# A nanobody against a flavodoxin-like domain, mutation by mutation

A phenylalanine on one of the target's strands marked the site, with an arginine and a glutamate on a helix nearby. The target was a flavodoxin-like domain-containing protein from Bacillota, possibly just one domain of it, and the binder was a 120-residue nanobody.

Target: MRVLIMHSGEGKIADLAQSLQRSFEKEGSRADLVSAAEGSTPISSAPYDLVCLLSSFSGLFKPKVPVEIDNILKRCTRLEGKKGAAFVPAKLGSTKALRLLMSLMERQGMIVDYFSTLSSPADAQSAAQRLASTAR

Starting nanobody: QVQLQESGGGLVQPGGSLRLSCAASGSIFDIESSGWYRQTPGNQRELVATINFDGIIIYADSLKGRFTISRENAENTVYLQMNSLKPEDTAIYYCKYLLLPDGEVSMGYWGQGTQVTVSS

This is the structural model for those sequences.
Amino acid sequence: MRVLIMHSGEGKIADLAQSLQRSFEKEGSRADLVSAAEGSTPISSAPYDLVCLLSSFSGLFKPKVPVEIDNILKRCTRLEGKKGAAFVPAKLGSTKALRLLMSLMERQGMIVDYFSTLSSPADAQSAAQRLASTAR
Amino acid sequence: QVQLQESGGGLVQPGGSLRLSCAASGSIFDIESSGWYRQTPGNQRELVATINFDGIIIYADSLKGRFTISRENAENTVYLQMNSLKPEDTAIYYCKYLLLPDGEVSMGYWGQGTQVTVSS
């Protein structure tokens, strides 16, 4: 399958996004990375079977994501009906941050069928394996 | 363990209506989303509708608003009201629940399916 990975662009987040990309490629998929912190060029989701969104967050009870995450979702076209997956780092408040990210994606019409925390390359591998198996 | 039970399927004439229900039982904690998919022979399972914890609803474009998803949280039940049924709506309809039981990784659960047949 073809996967688009959009991420908030911070150092650790970018490293996790690269780990996720490598993990999808190890499962036989093609995966492209796009940093929300770079550029303003429109992105078409049409070529992709899955769109992943990986974001940092702040706050415990009312988590916030970087404004770049809202902006990249608006830059992305053809998201209605697109299969989505959401990821945040594992830390205090992550459950509410996952729900926020899921809702932001679903407001674009995306079908979010998977979400999890990520803290390591092993977490990224597990997520890619699960998402690759459900695509069949 | 989570078990899903669909009901409400059957044979109906074109233009008719059916209401599907899917009750979840077992170790049900936070339900993140629930919904309906359908499958015809030789094709992949396709989305019909989903509703998330926050009330955001998504319908497949092809259904043109003839179907309405709703839920009853107190009973962990999701419904699909199907109106103006056409022969092309004939399929096995599956419910799906998406849970976050450990707070870290989502898990999807599927029902066994219920047949809907629209024929004259």

All structures and binding outcomes here were computer predictions, with nothing measured. Numbering ran sequentially along each chain, without an antibody scheme.

At the start, the binder's CDR3 paired with the strand carrying that phenylalanine, Phe115, while CDR1 and CDR2 met the target's helix from Arg99 to Arg107. Each step mutated the best design so far, called the reference.

## The CDR loops around the helix and strand

Step 1 changed asparagine 52 to isoleucine in CDR2, and predicted affinity fell. The asparagine had hydrogen-bonded to the target's Glu106. Isoleucine, which has no side-chain donor, rested against the target's Ser103 instead, and the pose shifted. Leaving the carboxylate without that partner may have been the cost.

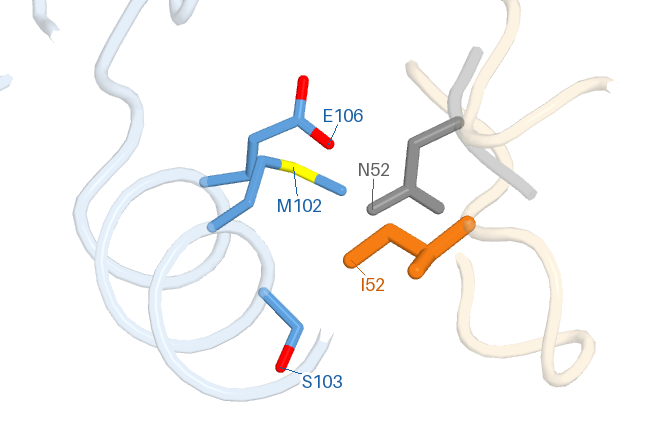
Asparagine 52 to isoleucine, near the target's Met102, Ser103 and Glu106, with the old side chain gray, the new one orange and target residues blue. Throughout, dashed lines are the polar contacts of just the one model drawn; the description keeps to bonds found in a majority of the models.

In step 2, aspartate 102 to glutamate in CDR3 lowered predicted affinity sharply. Neither side chain held a steady contact with the target, and the small rearrangements elsewhere did not explain so large a drop.

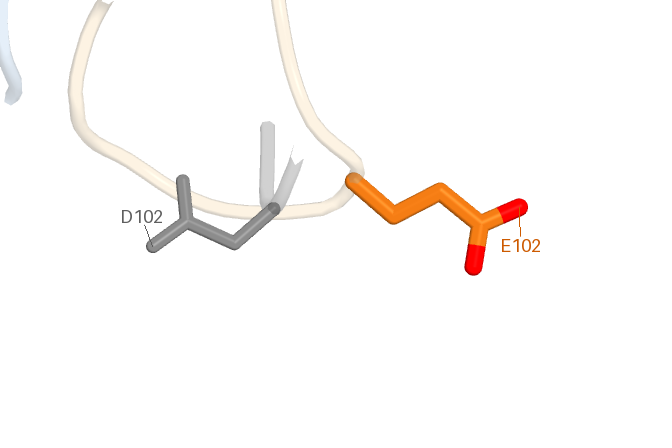
Aspartate 102 to glutamate, with no target residue near enough to draw.

Step 3 took glutamate 32 to asparagine in CDR1, and predicted affinity was much lower. A salt bridge to the target's Arg99 became a neutral hydrogen bond, although contact with its Phe115 survived. The binder's Asp54 also lost its bridge to the target's Arg107. Weaker charge pairing along the helix may have contributed in this background.

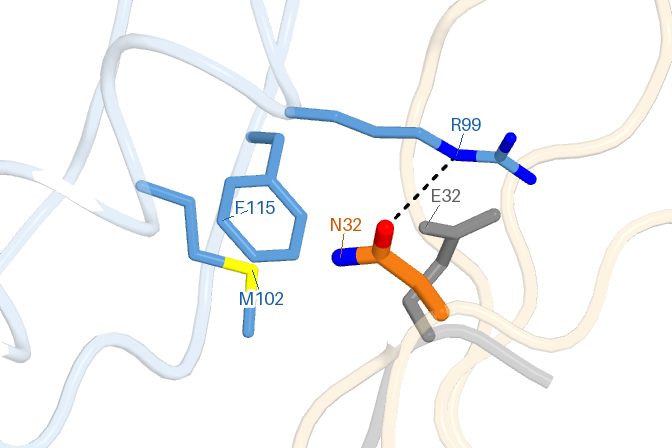
Glutamate 32 to asparagine, beside the target's Arg99, Met102 and Phe115.

Step 4 combined leucine 98 to phenylalanine with glycine 103 to glutamine, both in CDR3, and predicted affinity fell steeply. The leucine had lain against the target's Asp113 and Phe115, while the glycine's backbone had bonded to its Thr95. No reliable binding pose emerged. Either larger residue could have crowded the interface.

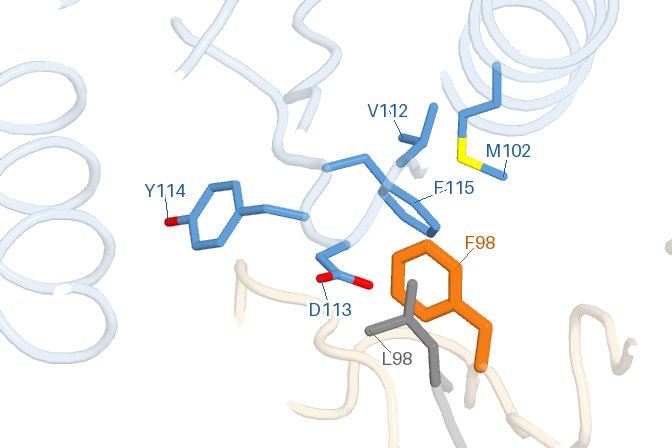
Leucine 98 to phenylalanine, with the target's Met102 and Val112 through Phe115.

With aspartate 54 to tyrosine in CDR2 and serine 106 to isoleucine in CDR3, step 5 gave lower predicted affinity. Tyrosine gave up the salt bridge to the target's Arg107 and hydrogen-bonded to its Arg99. Isoleucine kept the backbone pairing with the target's Phe115 but lacked serine's additional hydrogen bond. The pose moved, and neither mutation could be singled out.

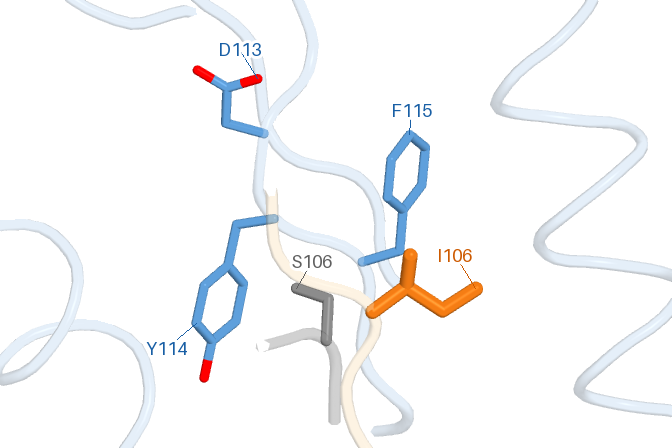
Serine 106 to isoleucine, against the target's Asp113, Tyr114 and Phe115.

Step 6 paired isoleucine 56 to threonine in CDR2 with serine 106 to alanine, and predicted affinity rose. Ile56 had touched the target's Ser103, Glu106 and Arg107, whereas threonine made no lasting contact. Alanine kept the backbone pairing and packing with the target's Phe115.

The pose shifted too. The binder's Thr50 replaced Asn52 as hydrogen-bond partner to the target's Glu106, and framework residues Tyr37 and Arg45 settled against the target's Ile111. The smaller side chains may have allowed a better overall fit. Both mutations entered the reference.

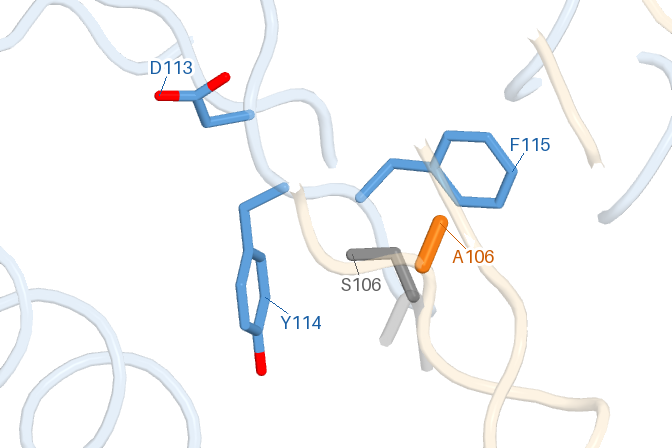
Serine 106 to alanine, against the target's Asp113, Tyr114 and Phe115.

## The strand pairing and its neighbors

In step 7, alanine 106 to tyrosine brought a large fall in predicted affinity. The contacts with the target's Phe115 persisted, but the binder's Thr50 lost its bond to the target's Glu106, and its Ile58 came off the helix. The ring perhaps disturbed how CDR2 was seated.

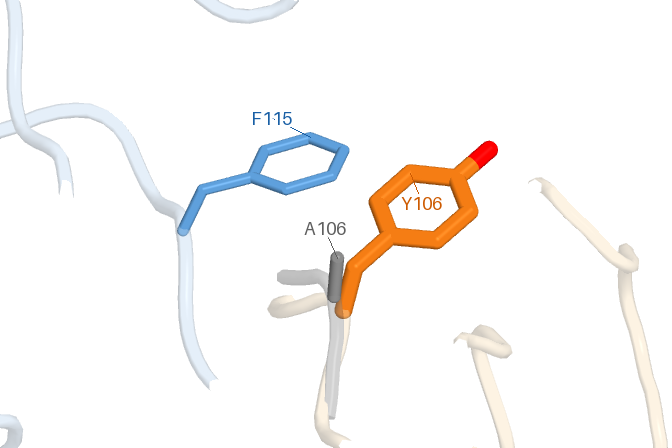
Alanine 106 to tyrosine, next to the target's Phe115.

Step 8 changed methionine 107 to tyrosine and glycine 108 to arginine in CDR3, leaving predicted affinity far lower. Methionine had leaned on the target's Tyr114, and glycine had paired backbones with its Asp113. The mutant had no dependable pose. Added bulk may have disrupted the strand pairing, though either mutation could have been responsible.

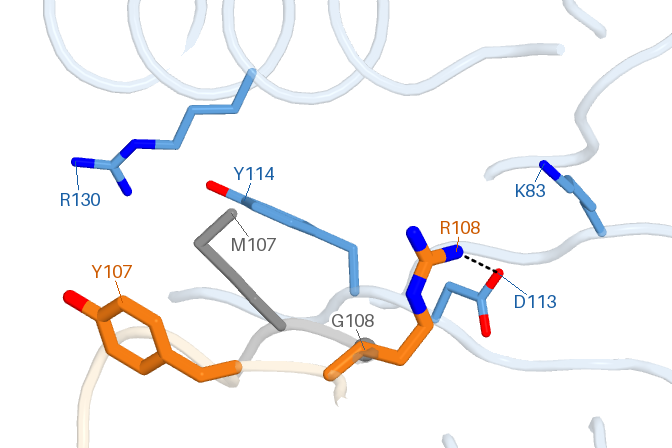
Methionine 107 to tyrosine and glycine 108 to arginine, near the target's Lys83, Asp113, Tyr114 and Arg130.

Step 9 reverted alanine 106 to serine, and predicted affinity dropped heavily. Where alanine had sat against the target's Phe115, serine yielded no trustworthy complex. Since serine had been tolerated at the start, this isolated alanine's value only alongside the binder's Thr56. A hydroxyl may have suited the shifted pose poorly.

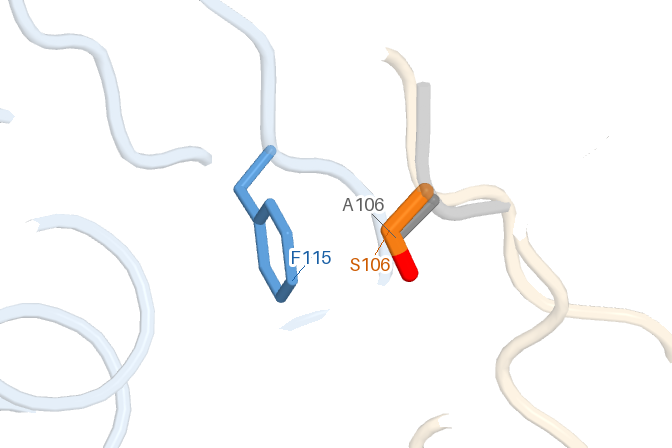
Alanine 106 to serine, next to the target's Phe115.

## The helix face and CDR3

For step 10, glutamate 32 to aspartate, predicted affinity was lower. The shorter acid still bridged to the target's Arg99 and touched its Phe115, but the binder's Ile58 lost contact with the helix. Keeping the charge was not enough, which suggested that reach also mattered.

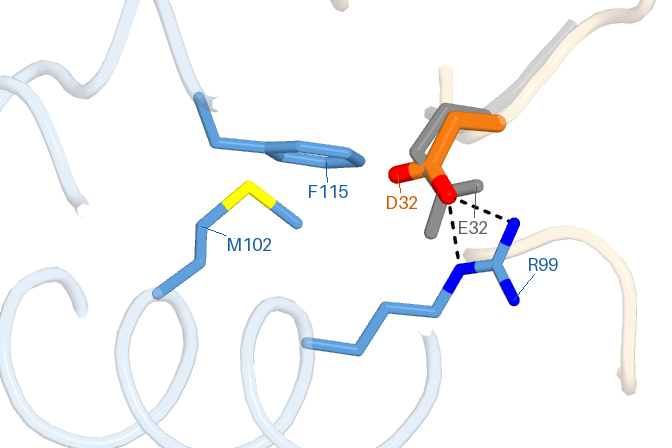
Glutamate 32 to aspartate, beside the target's Arg99, Met102 and Phe115.

Step 11 shortened leucine 98 to valine, and predicted affinity plunged. In this reference, leucine touched the target's Met102, Asp113 and Phe115, spanning helix and strand. Valine gave no convincing pose, probably because it was too short and branched too near the backbone to fill that space.

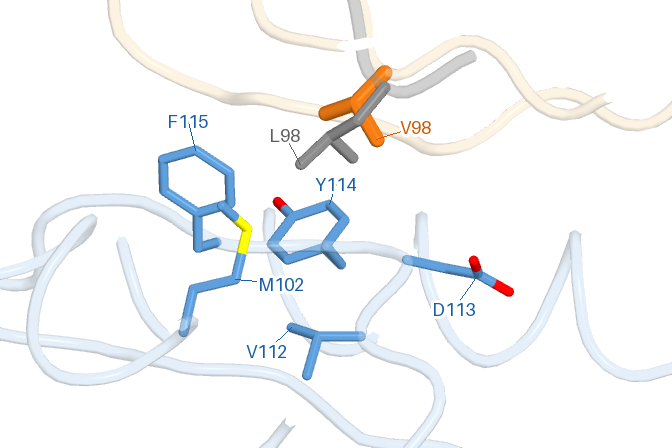
Leucine 98 to valine, with the target's Met102 and Val112 through Phe115.

Step 12 changed proline 101 to isoleucine in CDR3, and predicted affinity was higher. Proline had made no steady contact, and isoleucine only grazed the target's Arg130. Nearby, the binder's Glu104 gained a hydrogen bond to the target's Ser94 and packing against its Thr117. Removing proline's backbone constraint may have mattered more than the new side chain. This became the reference.

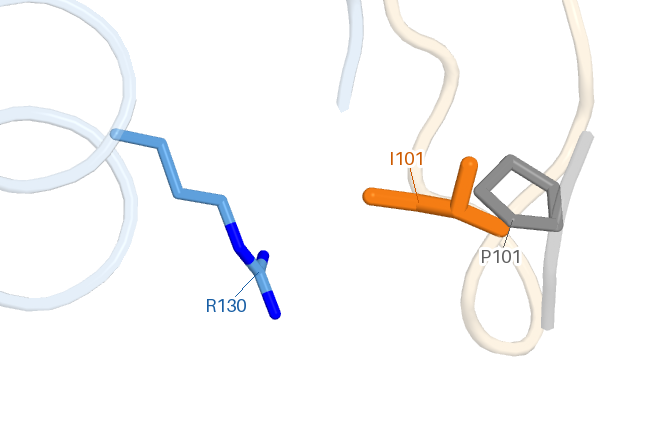
Proline 101 to isoleucine, near the target's Arg130.

Alanine 106 to phenylalanine and glycine 108 to arginine, tried together in step 13, sent predicted affinity far down. The original residues had paired backbones with the target's Phe115 and Asp113, respectively. No credible pose remained, consistent with crowding at one or both positions.

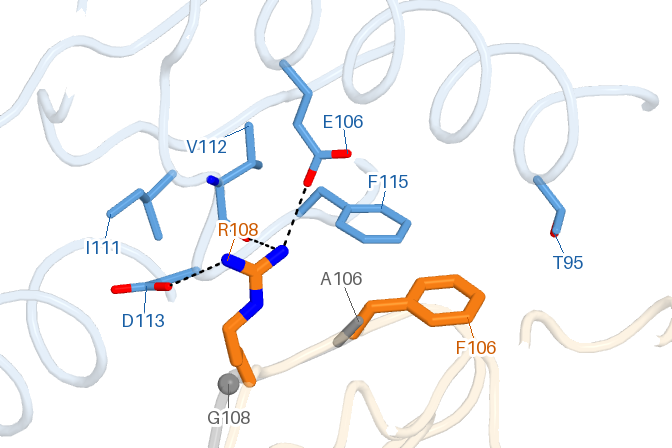
Alanine 106 to phenylalanine and glycine 108 to arginine, with target residues including Ile111, Asp113 and Phe115.

Step 14 combined glutamate 32 to lysine with isoleucine 58 to histidine in CDR2, and predicted affinity was about unchanged. Lysine kept contact with the target's Phe115 but lost the bridge to its Arg99, which the binder's Asp54 took over. Histidine, like isoleucine, lay against the target's Glu106 and Arg107, and it added a hydrogen bond to the Glu106 backbone. These gains may have offset the charge reversal, so an acid at binder position 32 was not indispensable. The reference stayed as it was.

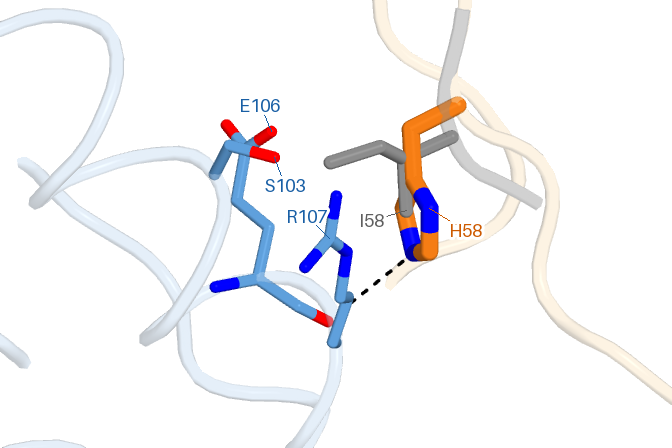
Isoleucine 58 to histidine, beside the target's Ser103, Glu106 and Arg107.

In step 15, leucine 98 to arginine cut predicted affinity severely. Arginine still touched the target's Met102, and it formed a salt bridge to Glu106 and a hydrogen bond to the Val112 backbone. However, leucine's packing on the target's Asp113 and Phe115 disappeared, and the binder's Leu47 and Thr50 lost their hold on the target's Glu106. The new polar bonds apparently could not replace a close hydrophobic fit.

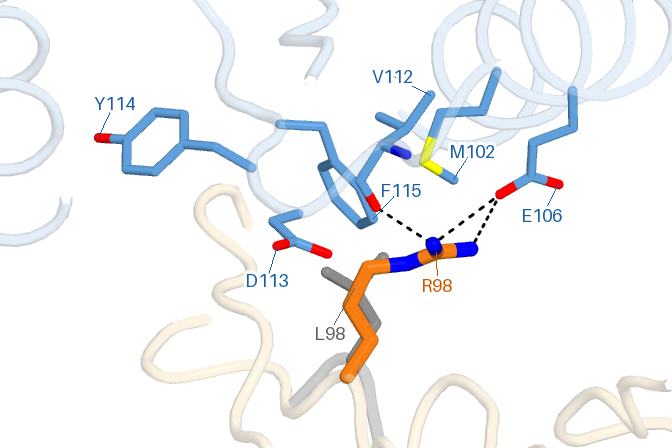
Leucine 98 to arginine, among the target's Met102, Glu106 and Val112 through Phe115.

Step 16 introduced alanine 106 to proline and glycine 108 to glutamate, and predicted affinity was far lower. No reliable pose was found in place of the pairing with the target's Phe115 and Asp113. Proline lacks the backbone NH that strand pairing uses, and glutamate could have repelled that aspartate, so either was a plausible cause.

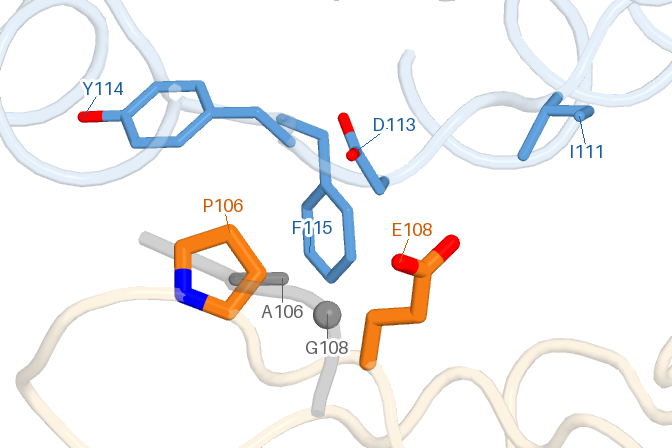
Alanine 106 to proline and glycine 108 to glutamate, along the target's Ile111, Asp113, Tyr114 and Phe115.

With glutamate 104 to glycine in CDR3, step 17 raised predicted affinity. Glutamate's bond to the target's Ser94 and packing on its Thr117 gave way to a backbone-to-backbone hydrogen bond with Thr117, a contact also seen in the starting design. In CDR1, the binder's Ser33 gained contact with the target's Met102. Glycine's flexibility may have eased the loop into a longer strand pairing, and the mutation was kept.

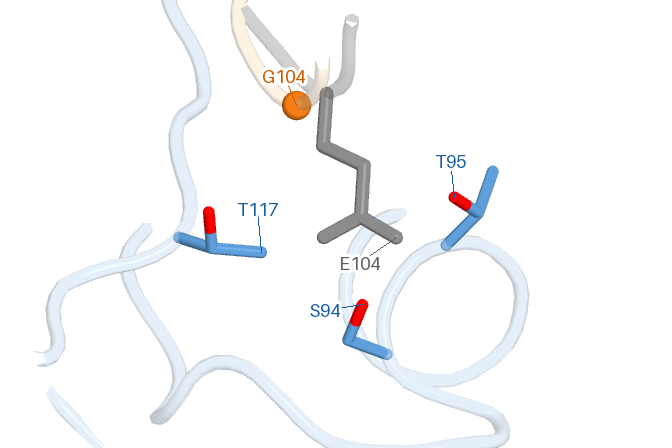
Glutamate 104 to glycine, near the target's Ser94, Thr95 and Thr117.

## The whole interface

The best design carried isoleucine 56 to threonine, proline 101 to isoleucine, glutamate 104 to glycine and serine 106 to alanine. Its predicted affinity was far higher than that of the start, and its interface was modelled with confidence.

Final nanobody: QVQLQESGGGLVQPGGSLRLSCAASGSIFDIESSGWYRQTPGNQRELVATINFDGTIIYADSLKGRFTISRENAENTVYLQMNSLKPEDTAIYYCKYLLLIDGGVAMGYWGQGTQVTVSS

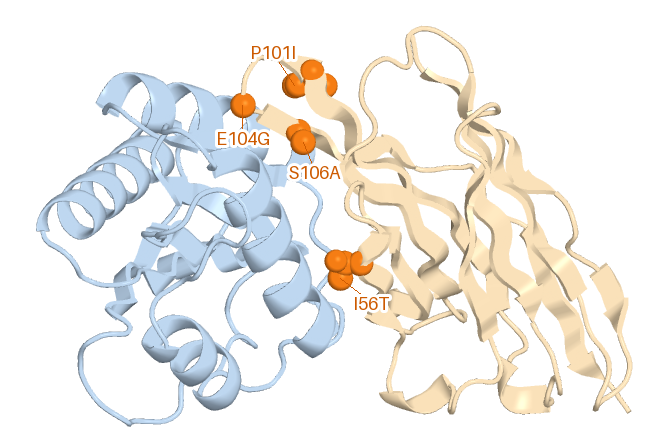
The final complex, with the target pale blue, the binder pale orange and the side chains that differ from the start as orange spheres.

Above all, the predictions favored a CDR3 that paired backbones with the target's strand: binder Gly104 with Thr117, Ala106 with Phe115, and Gly108 with Asp113. Small residues suited these positions, although Gly108 was never mutated alone. Leucine was the preferred fit at binder position 98, between the target's Met102 and Phe115, and isoleucine did better than proline at 101, beside the target's Arg130.

Around that core, the favored design met the target's charges with complementary side chains. Binder Glu32 and Asp54 bridged to Arg99, Lys96 to Asp113, and Asp102 to Arg130, while Thr50 hydrogen-bonded to Glu106. The framework covered the target's Ile111.

The predictions argued against bulk at binder position 106, or serine there once Thr56 was present, and against shortening or charging Leu98. They also disfavored shorter side chains at 32, isoleucine at 52 and glutamate at 102, each in the background where it was tried.